# Nanobody mutations against a Rho termination factor-like N-terminal domain-containing protein

The target is a bacterial Rho termination factor-like N-terminal domain-containing protein.

Target sequence: MDYTYADLKKKNVADLREIAKAEGIQGYSQLNKEHLLEKICNELNIDMHVHHEVVGVDKKAIKQKIKDLKKKRDELIAAKNYDELAKVRRQIKRMKNRLRRAMV

Starting nanobody, numbered sequentially along the chain: EVQLVESGGGVVQPGRSLRLSCAASGFSLSIWVMHWVRQAPGKGLEWIGNIHHSGSTDYNPSLKSLVTISRDDSTNTLYLQMNSLRAEDTAIYYCARGSSIRSSTNIEEFAYWGKGTLVTVSS

The two are predicted to dock like this:
């Protein structure tokens, strides 16, 4: 059973240095724990963003959903369905916020 | 320096149980995949099983019902419990550490070995 990001995050800095040395990772000796953890995960291709696998930061899909919601918004404006319009506007705002969080 | 020292071997009667120890120094057992391997007289190396950093274990399917691998992180010691021993379990038993924190069952990839402890199962 291989290491995950969560497993490595639980290790102290001494353990992480032992891992880096044994795996032949360069440039680790001056790193604090956070940067050392990042370097190990990058070198070993360990995903640091666990929510990417569960939630998936698919910016293209988020952008497409915003486009679809804007189309529905325009249809609701034309139909003068203001109760549903308010719901769709809130959904557009939430999706834009989700996109911004995914970009940081 | 990485060192592994096996102990607890000896002569035992068939049907008995025996626990082997492997004292590790120079590294933390809890970080690495640790293995037990044996070599019967005139035979090749046979992988027995391993224990992962998480404490999870994998076993050679032919030995799974007879062996249990455990470790004590506070003493940095690896254990092999063997039950219902048979004459065919007579072998030199080795503990080994892989060359990487990634799991492997390929004996050729194991970097550090103890010198072994002899178990003789005889009446």
């Amino acid at each position: 059973m291989d290491y995950t990001y969560a497993d490595l995050k639980k290790k102290n800095v001494a353990d992480l240095r032992e891992i880096a040395k044994a795996e032949g990772i360069q440039g680790y000796s001056q790193l604090n724990k956070e940067h050392l953890l990042e370097k190990i995960c990058n070198e070993l291709n360990i995903d640091m963003h666990v929510h990417h696998e569960v939630v998936g930061v698919d910016k293209k899909a988020i952008k497409q959903k915003i486009k679809d919601l804007k189309k529905k918004r325009d249809e609701l404006i034309a139909a003068k369905n203001y109760d549903e319009l308010a719901k769709v506007r809130r959904q557009i705002k939430r999706m834009k916020n989700r996109l911004r969080r995914a970009m940081v | 320096e990485v060192q592994l020292v096996e102990s607890g071997g000896g002569v035992v009667q068939p049907g008995r149980s025996l626990r082997l120890s492997c004292a590790a120094s120079g590294f933390s057992l809890s970080i690495w995949v640790m293995h037990w391997v044996r070599q019967a007289p005139g035979k090749g190396l046979e992988w027995i099983g391993n224990i992962h950093h998480s404490g999870s274990t994998d076993y050679n399917p032919s030995l799974k019902s007879l062996v249990t691998i455990s470790r004590d992180d506070s003493t940095n010691t690896l254990y092999l419990q063997m039950n219902s021993l048979r004459a065919e379990d007579t072998a030199i038993y080795y503990c080994a550490r892989g060359s990487s924190i990634r799991s492997s069952t390929n004996i050729e990839e194991f970097a550090y070995w103890g010198k072994g402890t002899l178990v003789t199962v005889s009446s």

All structures and outcomes here come from computation, with nothing measured by experiment.

## 1. I31L

Here's my read on I31L: probably no real difference in predicted affinity. In CDR1, Leu31 makes a backbone hydrogen bond to target Tyr3 and rests against Lys11, Asp15 and Glu18. The starting design cannot be placed reliably, so there are no earlier contacts to compare. It remains the template, the design each mutant is built on and judged against.

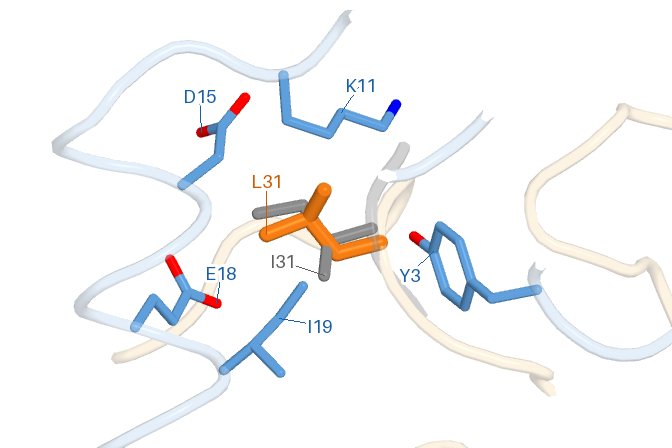
I31L near target Tyr3, Lys11, Asp15 and Glu18, with the old side chain gray, the new one orange and target residues blue. Only one of the repeated predictions is pictured each time, with dashes for its possible hydrogen bonds; a bond that most other predictions lack is treated as absent in the text.

## 2. W32F

W32F is a predicted gain for binding. The nanobody now has a defined pose, with CDR1's Phe32 against target Ala22. A smaller, wholly nonpolar ring may fit this helical surface better than tryptophan. This mutant becomes the template.

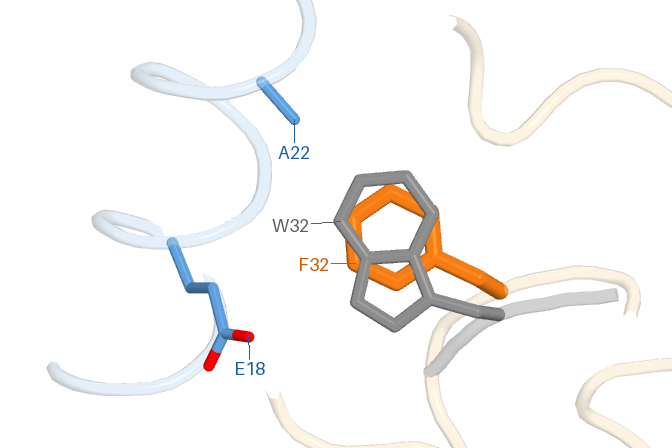
W32F beside target Glu18 and Ala22.

## 3. H52E

The H52E mutant's predicted affinity sinks far below the template's. His52 in CDR2 lies against target Met1 and hydrogen-bonds to its backbone, whereas the mutant has no dependable pose. Glutamate probably gives up that fit while bringing negative charge toward an acidic surface.

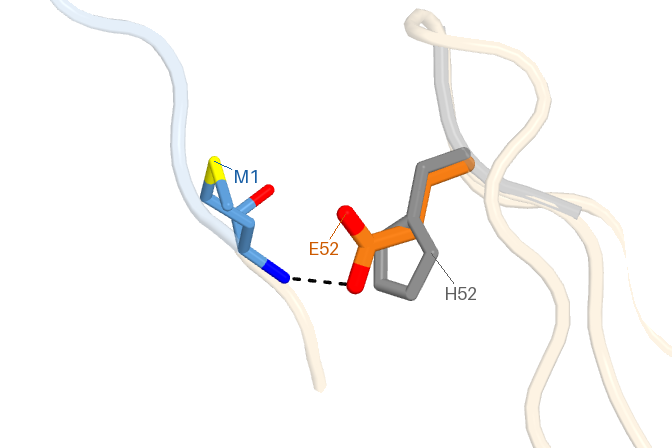
H52E beside target Met1.

## 4. S100L

My read on S100L is a large loss in predicted affinity. Ser100 in CDR3 hydrogen-bonds to target Glu23. Leucine's side chain cannot do that and needs more room, which may be why the complex becomes uncertain.

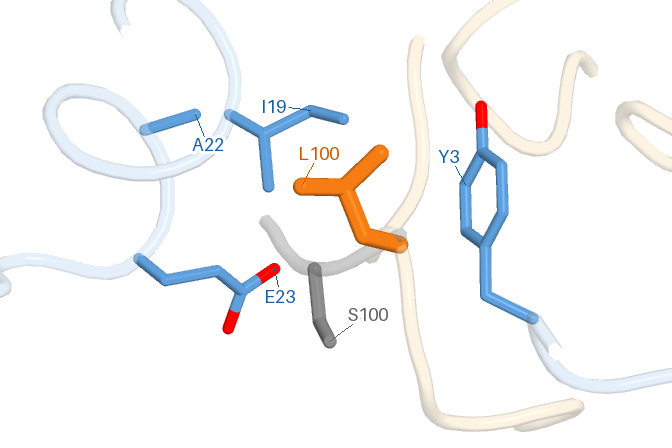
S100L near target Ile19, Ala22 and Glu23.

## 5. I31P

I31P is a large computed loss for binding. The template's Ile31 contacts target Asp15 and Glu18 and makes a backbone hydrogen bond to Tyr3. Proline yields no convincing pose, perhaps because it removes the backbone NH and constrains the loop.

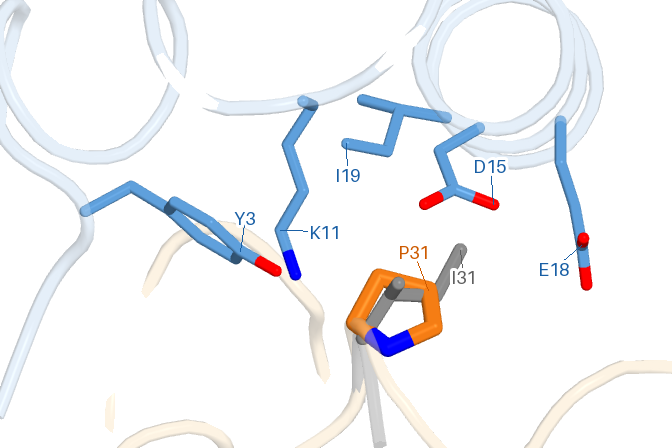
I31P laid onto the template's pose, near target Tyr3, Asp15 and Glu18.

## 6. S100M

The S100M mutant's affinity is expected to fall far below the template's, and its placement is unreliable. Methionine is more flexible than leucine but equally lacks a hydroxyl for target Glu23, so flexibility seems no substitute for a small hydrogen-bond donor.

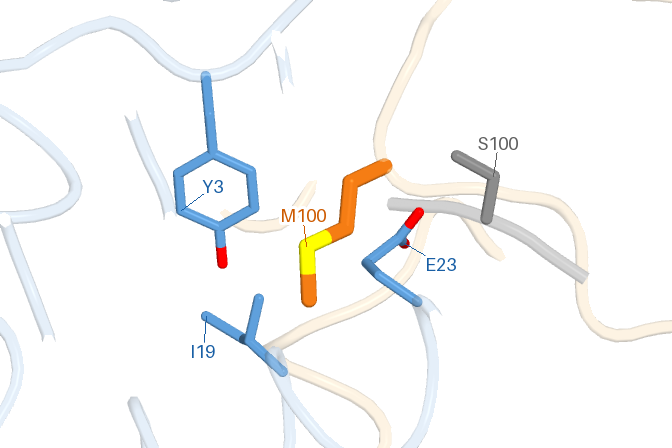
S100M overlaid on the template's pose, near target Tyr3, Ile19 and Glu23.

## 7. I31K

I read I31K as a steep drop in predicted affinity. Lysine might seem a natural partner for target Asp15 and Glu18, which Ile31 touches, yet no clear binding mode emerges. The site may favor nonpolar packing, and nearby target Lys11 could repel the new charge.

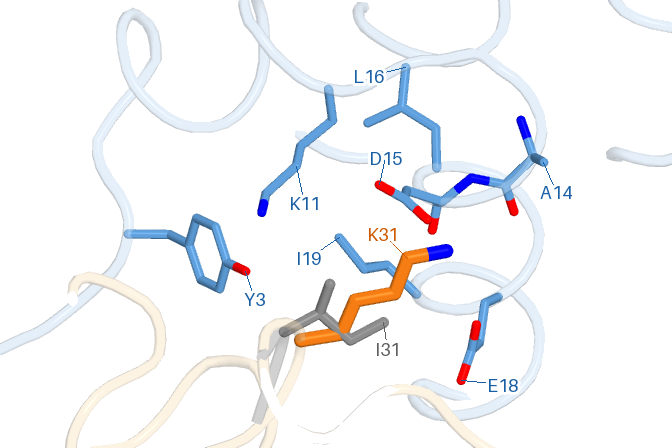
I31K laid onto the template's pose, among target Lys11, Asp15 and Glu18.

## 8. H53R

H53R is a major loss for modelled binding. His53 in CDR2 sits against target Tyr3 and Asp7. Arginine could in principle pair with that aspartate, but the mutant cannot be positioned with confidence, suggesting that the compact ring matters more than charge.

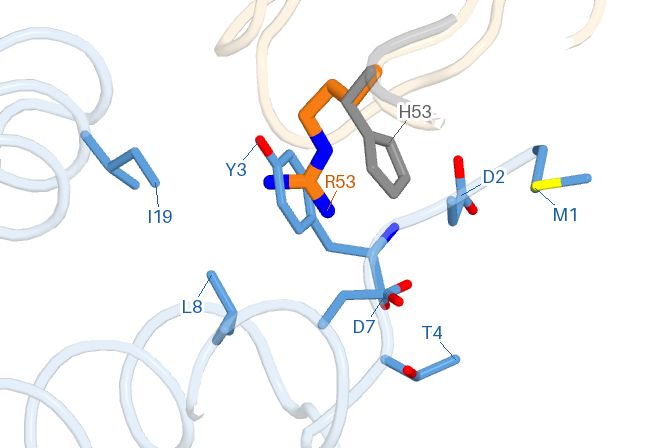
H53R overlaid on the template's pose, near target Tyr3 and Asp7.

## 9. I31L

With Phe32 now in place, the I31L mutant's predicted affinity rises far above the template's. Leucine keeps the backbone bond to target Tyr3 and the contacts with Asp15 and Glu18, and also reaches Lys11. Elsewhere, nanobody Ser103 loses its hydrogen bond to the target's Met1 backbone.

The same mutation makes little difference beside Trp32, so its benefit depends on its neighbor. Perhaps Phe32 seats CDR1 where leucine's shape can pay off. The template now carries W32F and I31L.

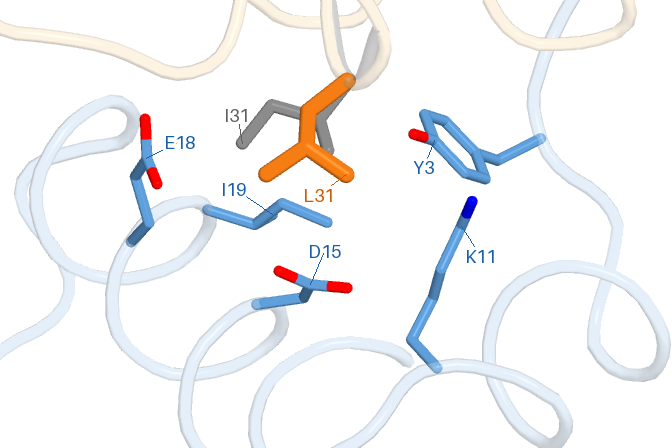
I31L near target Tyr3, Lys11, Asp15 and Glu18, with the earlier nanobody laid onto the mutant's pose.

## 10. H53I

My read on H53I is a heavy loss in computed affinity. Replacing the ring that meets target Tyr3 and Asp7 leaves the pose unresolved. A branched hydrophobic group is apparently a poor stand-in for flat, polar histidine.

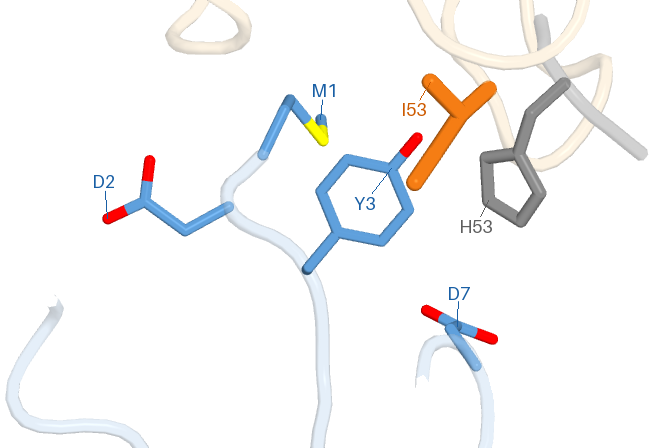
H53I beside target Tyr3 and Asp7.

## 11. I101F and S103H

I101F with S103H is a large predicted loss for binding. In the template's CDR3, Ile101 nestles against target Tyr3, Ile19 and Leu44, with a backbone hydrogen bond to Glu23. Nanobody Ser103 bonds to target Asp2 through both backbone and side chain. The mutant has no trustworthy pose; either ring could cause crowding, but their effects cannot be separated.

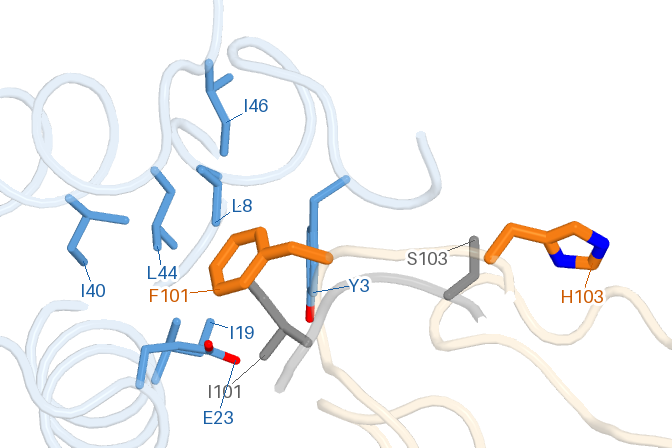
I101F and S103H, with target Tyr3, Ile19, Glu23 and Leu44.

## 12. I101L and S103M

With I101L and S103M, modelled affinity sinks far below the template's. Leu101 still meets target Tyr3, Ile19 and Leu44, but touches Glu23 without the backbone bond. Met103 trades the bonds to target Asp2 for contact with Met1, and nanobody Arg102 loses its bond to the target's Leu44 backbone. Added packing seemingly cannot replace these hydrogen bonds, though neither mutation can be blamed alone.

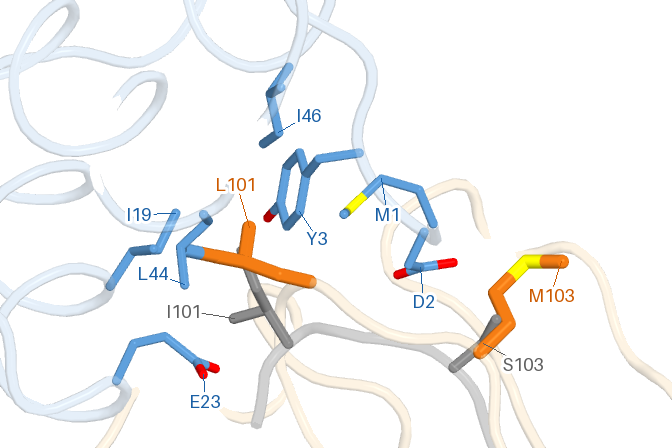
I101L and S103M near target Met1, Asp2, Glu23 and Leu44.

## 13. L31Y and I101T

Here's my read on L31Y with I101T: much weaker predicted binding. The complex becomes too uncertain to assign contacts. Tyrosine may be too bulky beside target Lys11, Asp15 and Glu18, or threonine too polar for Ile19 and Leu44, or both.

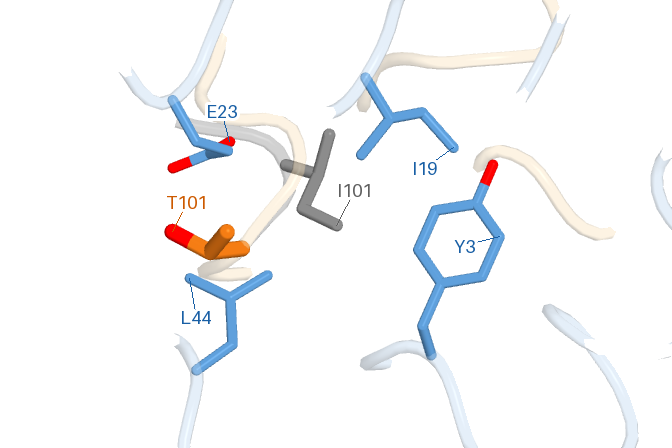
I101T laid onto the template's pose, near target Tyr3, Ile19 and Leu44.

## 14. R97Y and S100T

R97Y with S100T is a severe computed loss for binding. Arg97 in CDR3 only grazes target Ala22, and Tyr97 makes no consistent contact. Thr100 keeps the bond to target Glu23, while nanobody Leu31 and Phe32 both gain contact with target Ile19. These contacts don't explain the loss.

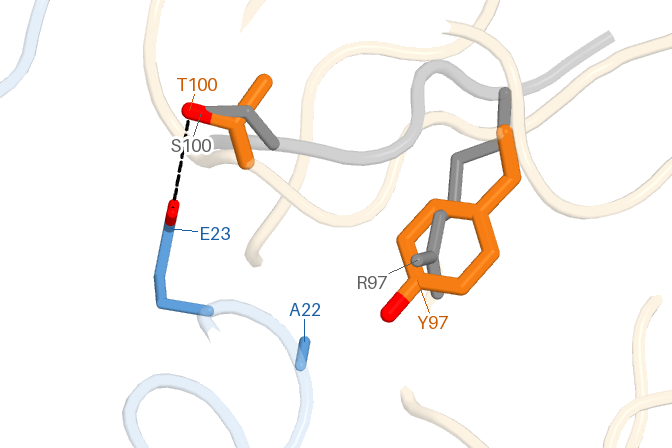
R97Y and S100T, with target Ala22 and Glu23.

## 15. S103R

The S103R mutant's predicted affinity drops below the template's. Arginine merely brushes target Asp2, where serine makes backbone and side-chain hydrogen bonds. Nanobody Phe32 picks up contact with target Glu18, but that apparently doesn't compensate. An opposite charge probably helps little without the right geometry.

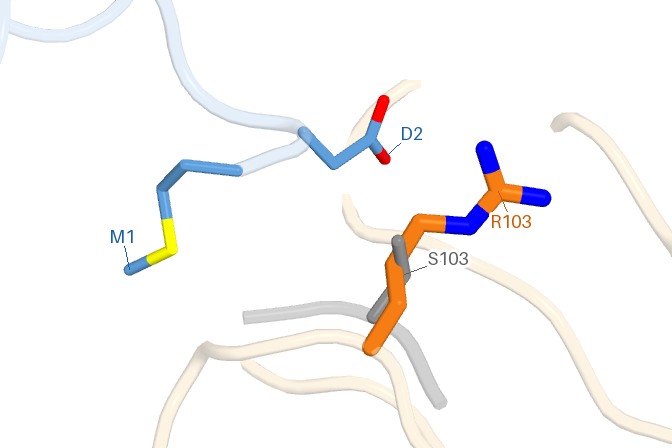
S103R beside target Met1 and Asp2.

## 16. H53M

I read H53M as a large loss in expected affinity. Like arginine and isoleucine, methionine leaves the nanobody without a settled pose. That strengthens the inference that target Tyr3 and Asp7 suit histidine's particular shape and polarity.

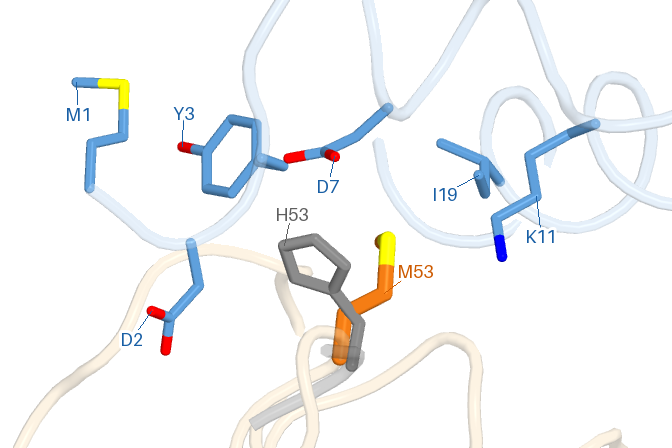
H53M overlaid on the template's pose, near target Tyr3 and Asp7.

## 17. S54N and I101V

S54N with I101V is a predicted gain for binding. Position 54 in CDR2 only skims target Met1, before and after. Val101 retains isoleucine's contacts with target Tyr3, Ile19 and Leu44 and its backbone bond to Glu23. The pose shifts, and nanobody Phe32 gains contact with target Glu18. Valine, smaller but still beta-branched, may let the nanobody seat better, although neither mutation is tested alone. Both are carried forward.

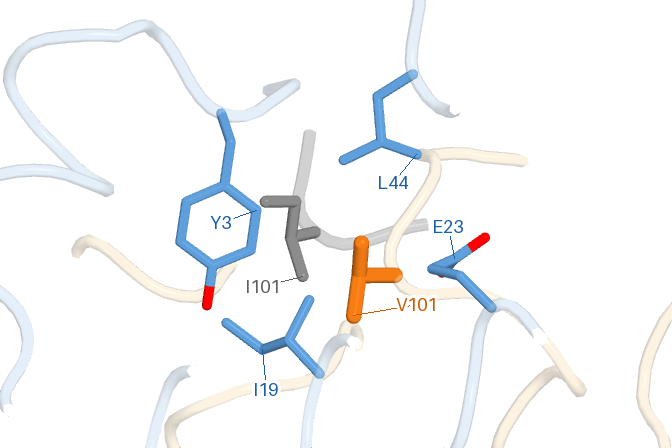
I101V among target Tyr3, Ile19, Glu23 and Leu44.

## What this target wants from a binder

The best design overall carries I31L, W32F, S54N and I101V. It has a confidently modelled interface and is predicted to bind far better than the start.

Final sequence: EVQLVESGGGVVQPGRSLRLSCAASGFSLSLFVMHWVRQAPGKGLEWIGNIHHNGSTDYNPSLKSLVTISRDDSTNTLYLQMNSLRAEDTAIYYCARGSSVRSSTNIEEFAYWGKGTLVTVSS

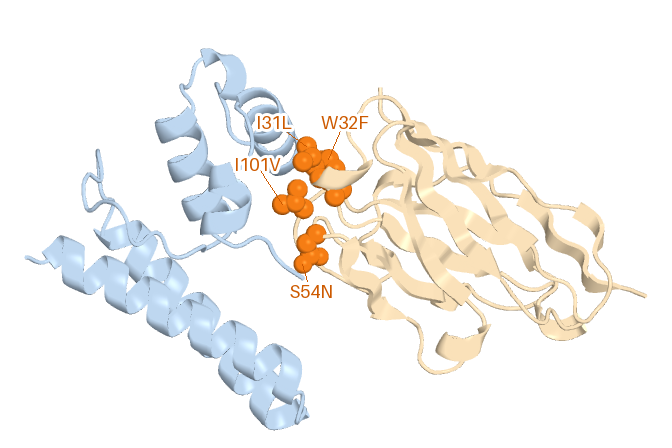
The whole final complex, with the target pale blue, the nanobody pale orange and side chains that differ from the start as orange spheres.

In CDR1, the predictions favor leucine at 31 together with phenylalanine at 32, covering target Lys11, Asp15, Glu18 and Ala22. Nanobody Ser28, never varied here, adds hydrogen bonds to target Glu18. In CDR2, they favor histidines at 52 and 53 against target Met1, Tyr3 and Asp7.

In CDR3, they favor small hydrogen-bonding serines at 100 and 103, facing target Glu23 and Asp2 respectively. Between them, a compact, beta-branched hydrophobic residue at 101 fits against target Tyr3, Ile19 and Leu44, while nanobody Arg102 also leans on that leucine.

The predictions argue against proline at 31, bulky nonpolar residues at 100, and the replacements tried for either histidine. They also discourage adding positive charge just because the site is acidic: lysine at 31 and arginine at 53 or 103 all weaken modelled binding.